A binder for this site has to cover a largely helical surface where glutamates lie close beside leucine, isoleucine and tyrosine side chains. Carboxylates are costly to strip of water unless they find new partners, while nonpolar groups gain from being buried, and here one binding face must deal with both. The target is a cyanobacterial (Cyanophyceae) transcription regulator with a helix-turn-helix domain, and the binder is a nanobody of 122 residues. All structures, and all verdicts on binding drawn from their interfaces, are computed rather than measured.

The target, possibly one domain of a larger protein: MTLTFNPEKYKELLTAYLPKIIKTEAENEEALAIVEDLMHRERSPEEDELYQLLITLIEKFEQEYYQINQQNNPQSMLLFLLDDSGKNKVDLQVFLGSESLVDNILNGKQKINIELSQKLGEFFNVEASLFHE

The starting nanobody: QVQLVESGGGLVQAGGSLRLSCAASGRGFWLIAMGWFRQAPGKERDIVAAIFSLGGSTYYADSVKGRFTISRDNAKNTVYLQMNSLKPEDTAVYYCNARARDKETRSVYNSWGQGTQVTVSS

Computed backbone of the complex, before any changes:
Amino acid sequence: MTLTFNPEKYKELLTAYLPKIIKTEAENEEALAIVEDLMHRERSPEEDELYQLLITLIEKFEQEYYQINQQNNPQSMLLFLLDDSGKNKVDLQVFLGSESLVDNILNGKQKINIELSQKLGEFFNVEASLFHE
Amino acid sequence: QVQLVESGGGLVQAGGSLRLSCAASGRGFWLIAMGWFRQAPGKERDIVAAIFSLGGSTYYADSVKGRFTISRDNAKNTVYLQMNSLKPEDTAVYYCNARARDKETRSVYNSWGQGTQVTVSS
């Protein structure tokens, strides 16, 4: 008899683990703990689905980490987040209240200070520290 | 703590090839990702390529796509960067990076290699 996917068991797993888009190191560490537990045991079809979902979420976070944090260039971080988030330059111009400010940030003519990093963190729903040098 | 040792850098003519290696050693860690960065004099350190342990996906900077290939030998716990069609613009110190999970604390941390010089003459 072949094991078949049981949607009710999968629903229980989702409820127990609450997987979500990973946005912080702490969230990534939680996801890694779940994956570590699952990788070392024989998995049901439902557990394997959760395992693969978590791997997908973790790798998305890790890829973003390599694109963003290793450059030590907050302007590159800003460009990456605009592209990845689906938000555009006009949305940021409205949020910050200045077209020239956004242009100067993107061109490197305006430093991203602590206040600006906090506003950018708010806009993208990410940690302000992503914009610190 | 993971320790990273790079090798394979050197002097090569434009159009040539080099293969960089980064061996990870130590105890008490789980490698999540490994990558290569480069830094030319007076410039910021830039991502070159990364490979991710769980799903095996790769990432390449646009400037190296089609010329460089990152790969991993799990048995040796080593990552490689095959660099083909090298250009003078590829001249830099190349650094290996790893993201590792400490098995005791369960925290993820970064480790960096010492760097290896790649010089591409025209």

Numbering runs sequentially along each chain and follows no antibody scheme. Target residues are always marked as such, and all others belong to the nanobody. Each mutant is made from the running best and compared with it.

The first mutant has isoleucine in place of Asn110, a CDR3 residue that lies against target Tyr65 and hydrogen-bonds to it. Predicted affinity is about unchanged, and the starting design stays. Isoleucine still touches the ring, and Val108 gains contact with target Glu25, so the hydrogen bond seems replaceable.

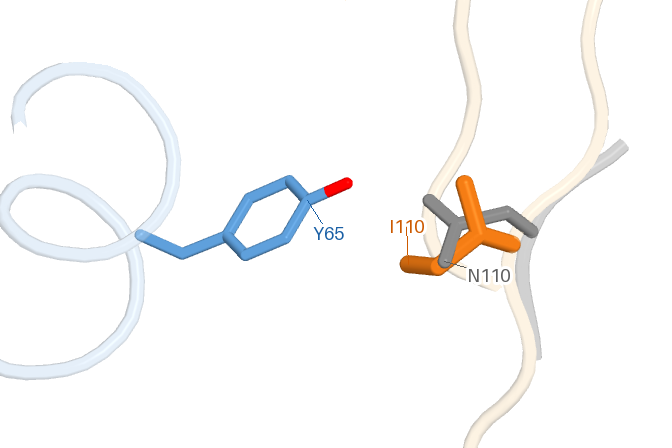
Isoleucine in place of Asn110 beside target Tyr65, with the old side chain gray, the new one orange and target residues blue, as in all the close-ups. Dashes in these pictures mark polar contacts in a single prediction; only those that persist from model to model count as bonds in the text.

Next come leucine in place of Lys103 and arginine in place of Ser107, both in CDR3. The lysine has no lasting target contact, and the serine only grazes target Glu29. Predicted affinity rises, and the pair enters the running best. Leu103 brushes target Glu36, while Arg107 lies against target Glu29. A long, positive side chain plausibly suits that acidic spot, though the two contributions cannot be separated.

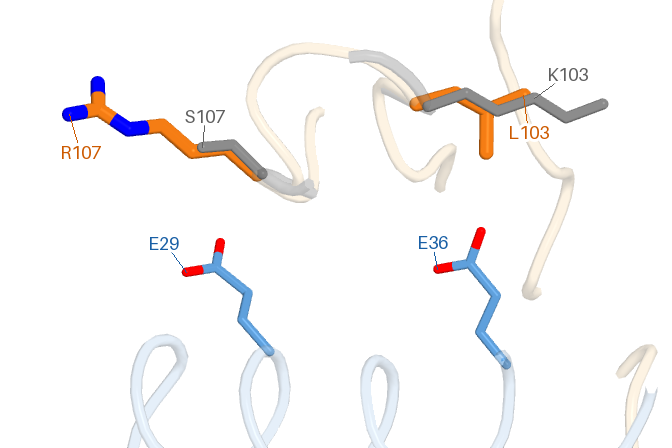
Leucine in place of Lys103 and arginine in place of Ser107, with target Glu29 and Glu36.

In CDR1, phenylalanine goes in place of Ile32, which rests on target Leu32 and Glu62. The substitution is predicted to diminish binding sharply and is dropped. The ring reaches the same residues, while Tyr59 loses target Gln67. The contacts explain little, but a broad ring may fit poorly where a compact, branched side chain sat.

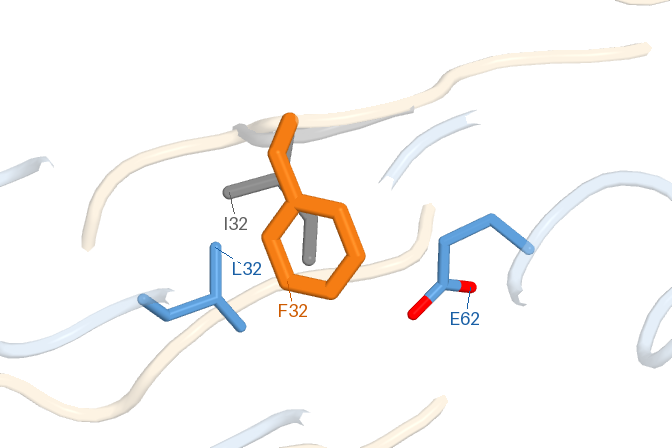
Phenylalanine in place of Ile32 near target Leu32 and Glu62, with the old binder laid onto the new pose.

Another CDR3 mutant carries serine in place of Asn97, which hydrogen-bonds to target Tyr66, and phenylalanine in place of Leu103, which brushes target Glu36. Predicted affinity falls, and neither is kept. Serine hardly reaches the tyrosine, and phenylalanine finds no stable partner. The binder shifts, and Phe37, Asn110 and Trp112 lose target Gln70. Serine may be too short, and a new salt bridge from Arg107 to target Glu29 does not make up the deficit.

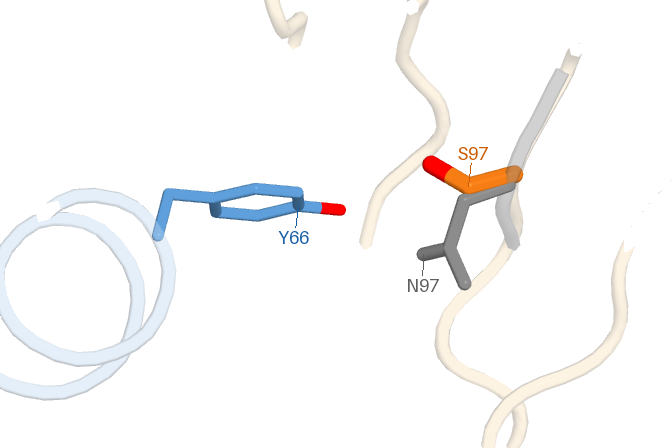
Serine in place of Asn97 near target Tyr66, with the old binder laid onto the new pose.

Isoleucine in place of Ala33 in CDR1 is paired with asparagine in place of Ser57 in CDR2. The alanine touches target Tyr66, and the serine hydrogen-bonds to target Glu59. Predicted affinity falls steeply, so both are set aside. The new residues keep those contacts, but Phe52 loses target Tyr66, the Gly56 backbone loses its bond to target Glu59, and Val108 stops packing against target Glu29. Added bulk at either position may push neighbours away.

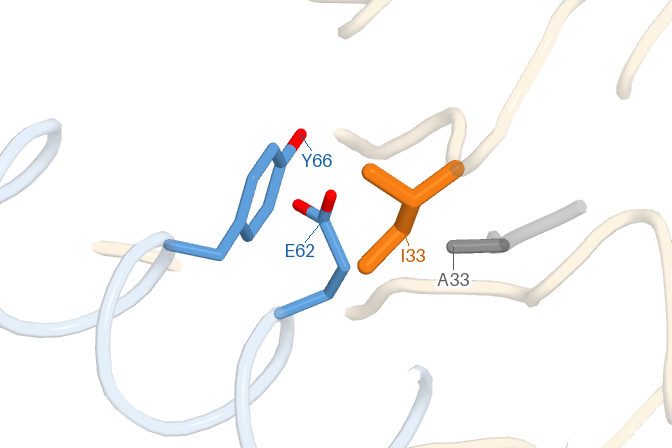
Isoleucine in place of Ala33, with target Glu62 and Tyr66.

Tyrosine is then tried in place of Arg101. This CDR3 arginine forms a salt bridge with target Glu36, hydrogen-bonds to the backbone of target Glu29 and leans on target Leu32. The change is predicted to boost binding and joins the running best. Tyrosine gives up the polar bonds but keeps the leucine contact, while Trp30 gains target Val35 and Leu103 settles against target Glu36. Covering this nonpolar patch with a ring seems worth more than an exposed ion pair.

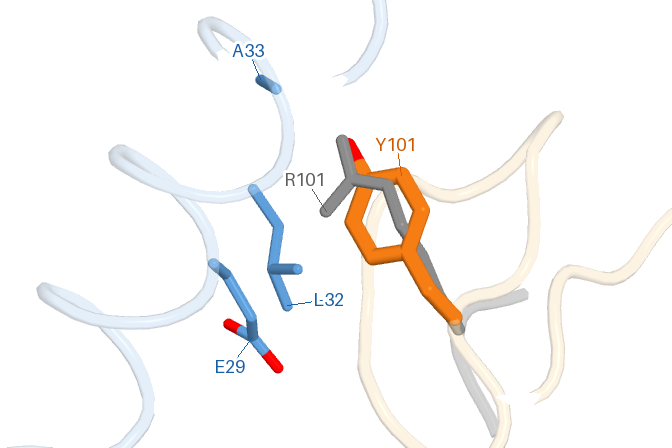
Tyrosine in place of Arg101 near target Glu29, Leu32 and Ala33, with the old binder laid onto the new pose.

CDR1 next receives phenylalanine in place of Trp30 and proline in place of Gly35. The tryptophan covers target Leu32, Val35, Glu36 and Met39, whereas the glycine scarcely meets target Tyr66. Predicted affinity rises, and both are carried forward. Phe30 keeps the old partners except target Val35, and Pro35 presses against the tyrosine. Ile47, Phe52 and Tyr59 all gain target Ile68, although a few contacts elsewhere lapse. Closer nonpolar packing around target Tyr66 and Ile68 is a likely reason, but neither substitution can claim it alone.

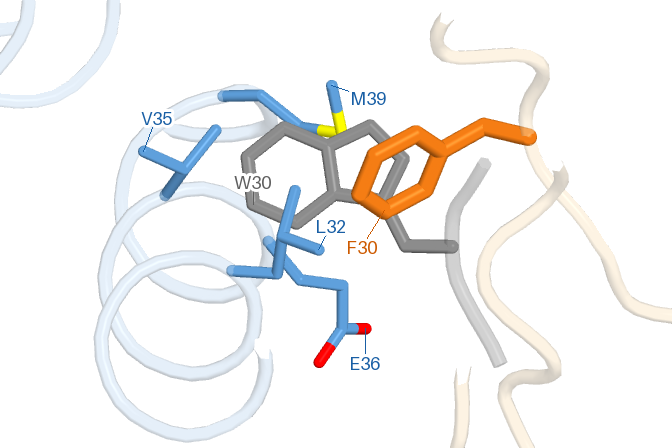
Phenylalanine in place of Trp30, with target Leu32, Val35, Glu36 and Met39.

The following mutant has leucine in place of Tyr101, whose ring now spans target Leu32 and Ala33. There is a large fall in predicted affinity, and tyrosine stays. Leucine reaches only target Leu32, and the Leu54 backbone loses its hydrogen bond to target Glu59. Taken with the arginine result, this suggests that the position needs reach and a broad face, beyond simple hydrophobicity.

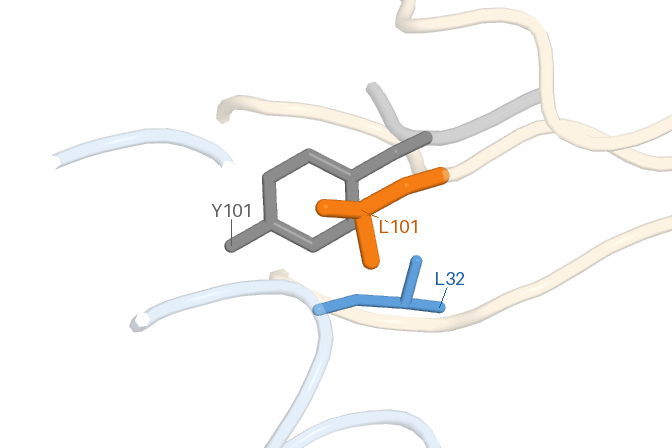
Leucine in place of Tyr101 near target Leu32, with the old binder laid onto the new pose.

Glycine in place of Asn97 comes with histidine in place of Arg99, also in CDR3. The asparagine touches and hydrogen-bonds to target Tyr66. The arginine forms salt bridges with target Glu25 and Glu62 and lies along target Tyr65 and Tyr66. The pair is predicted to diminish binding and is discarded. Glycine holds no lasting contact, and histidine keeps target Tyr65 and a hydrogen bond to target Glu62 but makes no salt bridge. Lost charge pairing, lost cover of target Tyr66, or both could be responsible.

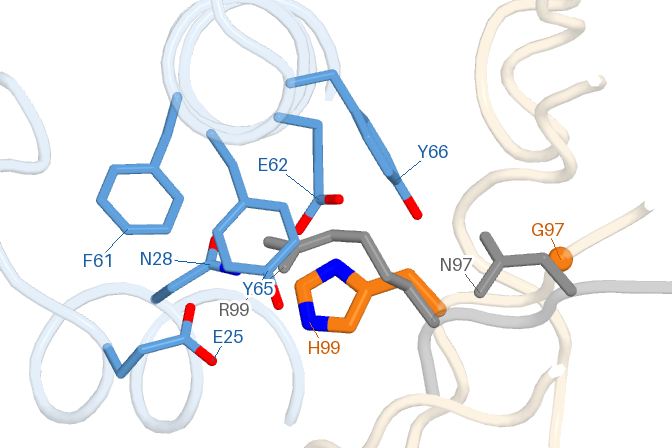
Glycine in place of Asn97 and histidine in place of Arg99, with target Glu25, Asn28, Phe61, Glu62, Tyr65 and Tyr66.

Lysine goes in place of Arg107, which lies against target Glu29. Predicted affinity holds about level, and arginine is retained. Lysine keeps the contact and adds a salt bridge to the same glutamate. Either long cation appears to serve, perhaps because an ion pair open to water adds little.

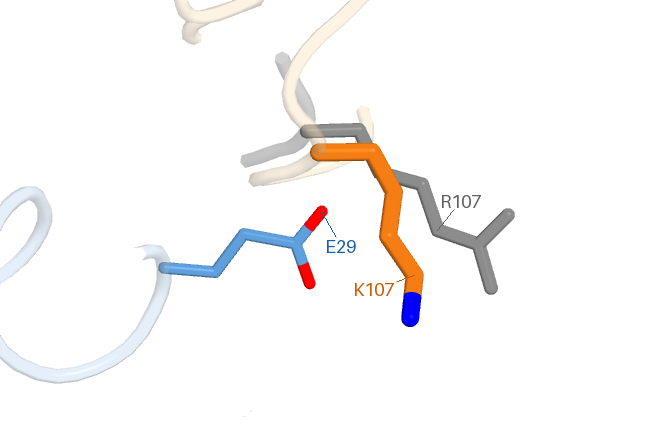
Lysine in place of Arg107, with target Glu29.

CDR2 takes serine in place of Ala50, which grazes target Ile68, and threonine in place of Ser57, the hydrogen-bond partner of target Glu59. Predicted affinity falls, leaving the running best as it is. Ser50 has no stable contact, and although Thr57 keeps its bond, the Leu54 backbone lets go of target Glu59. As with asparagine, a larger residue at 57 may disturb the loop, but both were tested alongside another change.

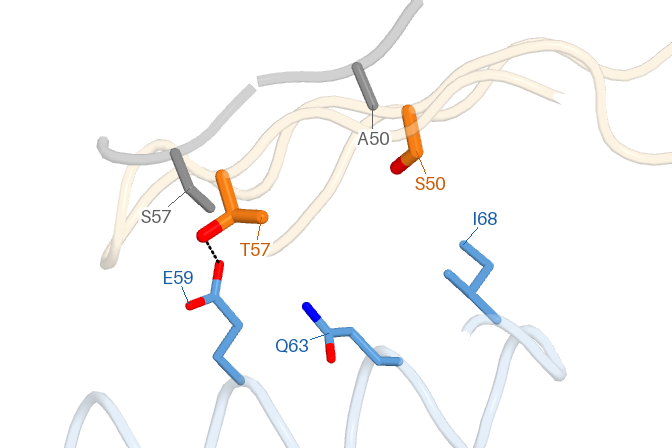
Serine in place of Ala50 and threonine in place of Ser57, with target Glu59, Gln63 and Ile68.

Also in CDR2, lysine is put in place of Leu54, which nestles among target Val35, Ile55 and Ile58 while its backbone bonds to target Glu59. This is predicted to diminish binding greatly, and leucine remains. Of those partners, lysine keeps only target Ile55. The target is acidic overall, but this patch is nonpolar and probably offers a charged amine nothing in exchange for its water.

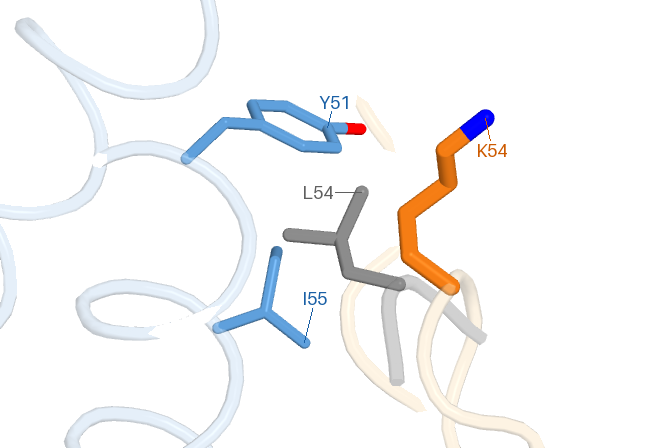
Lysine in place of Leu54 near target Tyr51 and Ile55, with the old binder laid onto the new pose.

Leucine in place of Phe30 is combined with arginine in place of Gly55 in CDR2. The phenylalanine covers target Leu32, Glu36 and Met39, and the glycine backbone bonds to target Glu59. Predicted affinity hardly moves, and the mutant is not adopted. Leu30 retains only target Met39. Arg55 trades the backbone bond for hydrogen bonds to target Gln52 and Thr56 and contact with target Ile55. Gains at one position may be cancelling losses at the other.

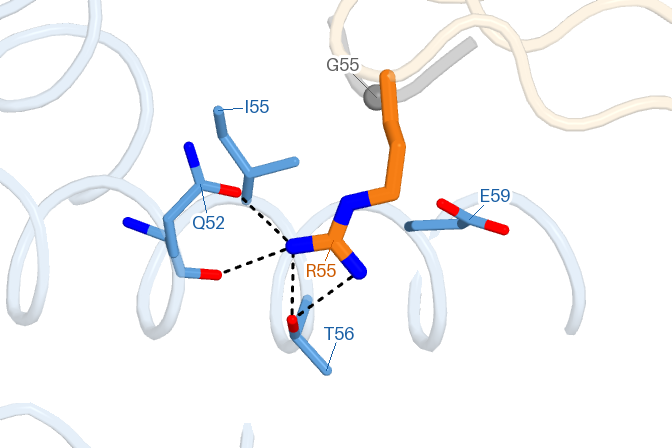
Arginine in place of Gly55 near target Gln52, Ile55, Thr56 and Glu59, with the old binder laid onto the new pose.

Back in CDR1, leucine in place of Ile32 accompanies glycine in place of Pro35. The isoleucine sits on target Leu32 and Glu62, the proline on target Tyr66. Together they are predicted to diminish binding, so neither is kept. Leucine keeps both partners, but glycine only skims the tyrosine. The binder moves, with Phe30 losing target Leu32 and Glu36 and Ile47 losing target Ile68. This fits a packing role for proline, though the leucine could equally be at fault.

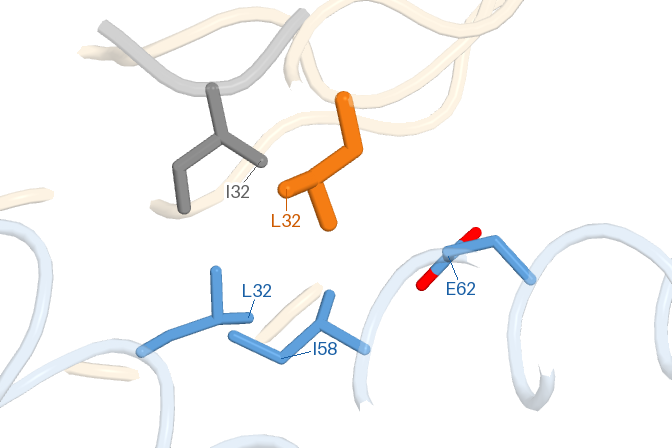
Leucine in place of Ile32, with target Leu32, Ile58 and Glu62.

Leucine in place of Ile32 appears again, now with tyrosine in place of Val108. This CDR3 valine touches target Glu25 and Glu29 and bonds to the latter through its backbone. Predicted affinity falls a long way, and the pair is dropped. Tyr108 reaches target Leu32 and hydrogen-bonds to target Asn28, but the backbone bond is gone. The binder's new leucine touches only target Glu62, and Arg99 loses its salt bridge to target Glu25. The ring may be crowding out established contacts, although its share of the loss is uncertain.

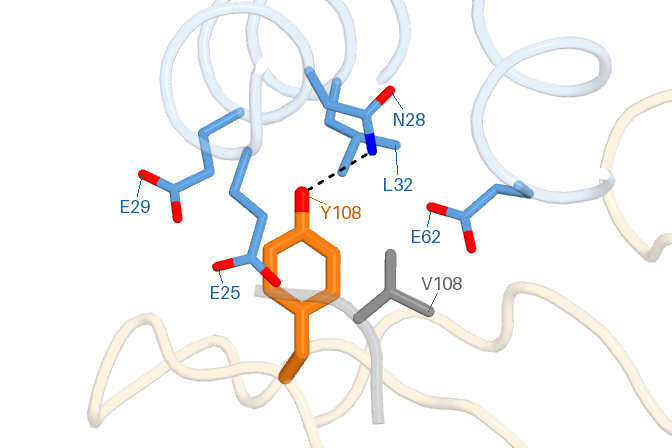
Tyrosine in place of Val108, with target Glu25, Asn28, Glu29, Leu32 and Glu62.

Another mutant has methionine in place of Ser53, a CDR2 residue that just brushes target Glu59, and lysine in place of Leu103, which rests on target Glu36. Predicted affinity is much the same, and the running best stands. Each new residue repeats its predecessor's contact, and Tyr101 gains target Glu36. Both positions look tolerant, hinting that Arg107 may have mattered more than Leu103 in their earlier pairing.

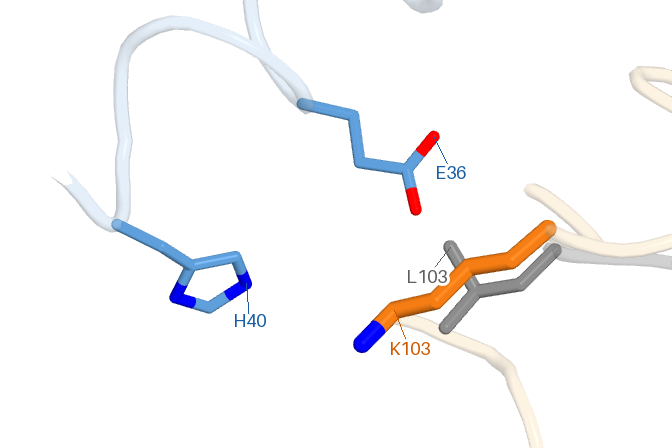
Lysine in place of Leu103 near target Glu36 and His40, with the old binder laid onto the new pose.

Valine in place of Pro35 and tyrosine in place of Asn97 alter residues that both touch target Tyr66, the asparagine also by a hydrogen bond. Predicted affinity falls, and both are left behind. The new side chains still meet the tyrosine, but the hydrogen bond disappears, the binder shifts, and Ile47 and Phe52 lose target Ile68. The space around target Tyr66 may be too tight for the extra bulk.

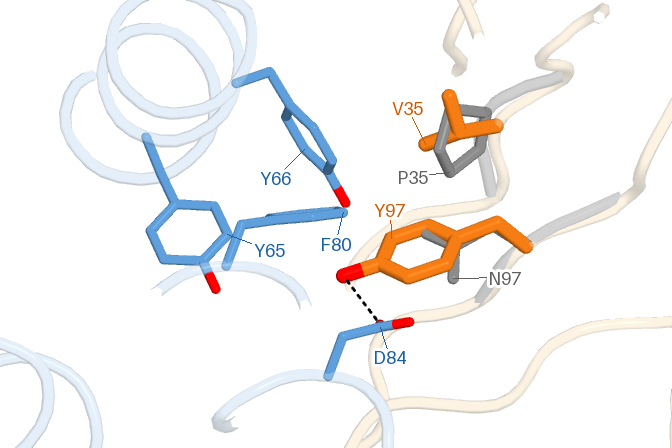
Valine in place of Pro35 and tyrosine in place of Asn97 near target Tyr65, Tyr66, Phe80 and Asp84, with the old binder laid onto the new pose.

Tyrosine in place of Ile32, the neighbour of target Leu32 and Glu62, is joined by glutamine in place of Asn97, the partner of target Tyr66. The combination is predicted to diminish binding severely and is not kept. Tyr32 holds the old contacts and adds a hydrogen bond to target Glu62, but Gln97 hardly reaches its tyrosine and the binder is displaced. The result echoes phenylalanine at 32, though the lost hydrogen bond at 97 may also contribute.

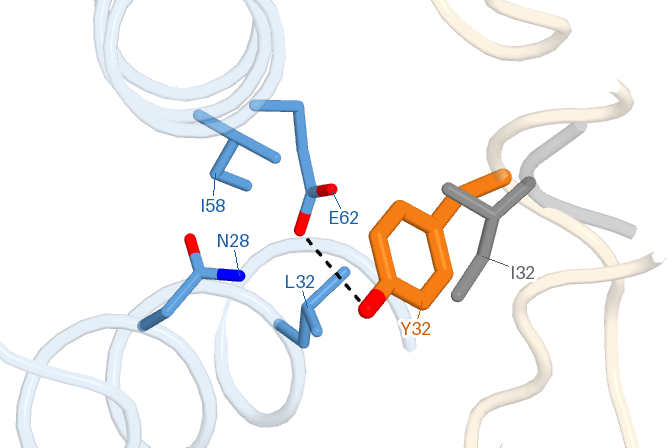
Tyrosine in place of Ile32, with target Asn28, Leu32, Ile58 and Glu62.

The best design overall therefore carries phenylalanine in place of Trp30, proline in place of Gly35, tyrosine in place of Arg101, leucine in place of Lys103 and arginine in place of Ser107. Its predicted affinity is far above that of the start, and its interface is modelled with confidence.

Its sequence: QVQLVESGGGLVQAGGSLRLSCAASGRGFFLIAMPWFRQAPGKERDIVAAIFSLGGSTYYADSVKGRFTISRDNAKNTVYLQMNSLKPEDTAVYYCNARAYDLETRRVYNSWGQGTQVTVSS

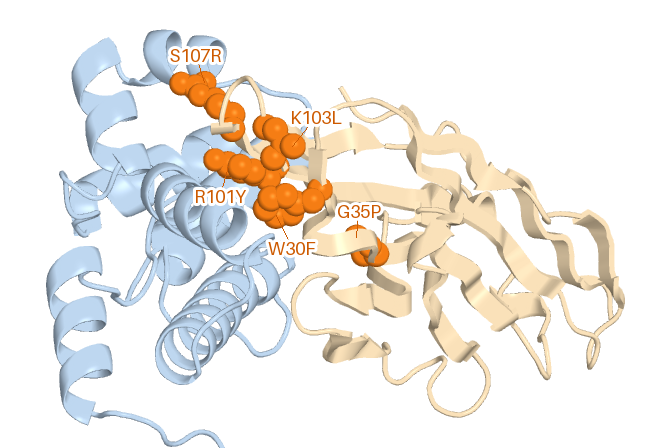
The whole final complex, with the target pale blue, the binder pale orange and the side chains that differ from the start as orange spheres.

The predictions favor a binder that covers this target's nonpolar patches with closely fitting side chains. They prefer leucine at 54 against target Val35, Ile55 and Ile58, and isoleucine at 32 and tyrosine at 101 against target Leu32, with Phe30 extending the cover to target Met39. Around target Tyr66 and Ile68, the favored arrangement has Pro35, Ile47 and Phe52 for packing and Asn97 for a hydrogen bond. Every mutant replacing that asparagine fares worse, though each carries a second change.

Positive charge is favored where it meets glutamates, with Arg99 between target Glu25 and Glu62 and either arginine or lysine at 107 beside target Glu29. Target Glu59 is best met by the CDR2 backbone and a small serine at 57, while positions 53, 103 and 110 appear to allow some freedom. The predictions argue most clearly against lysine at 54, an aromatic ring at 32 and leucine at 101, and less certainly against extra bulk at 33, 57 or 108. On this surface, an added salt bridge or hydrogen bond is not predicted to make up for a poorer fit.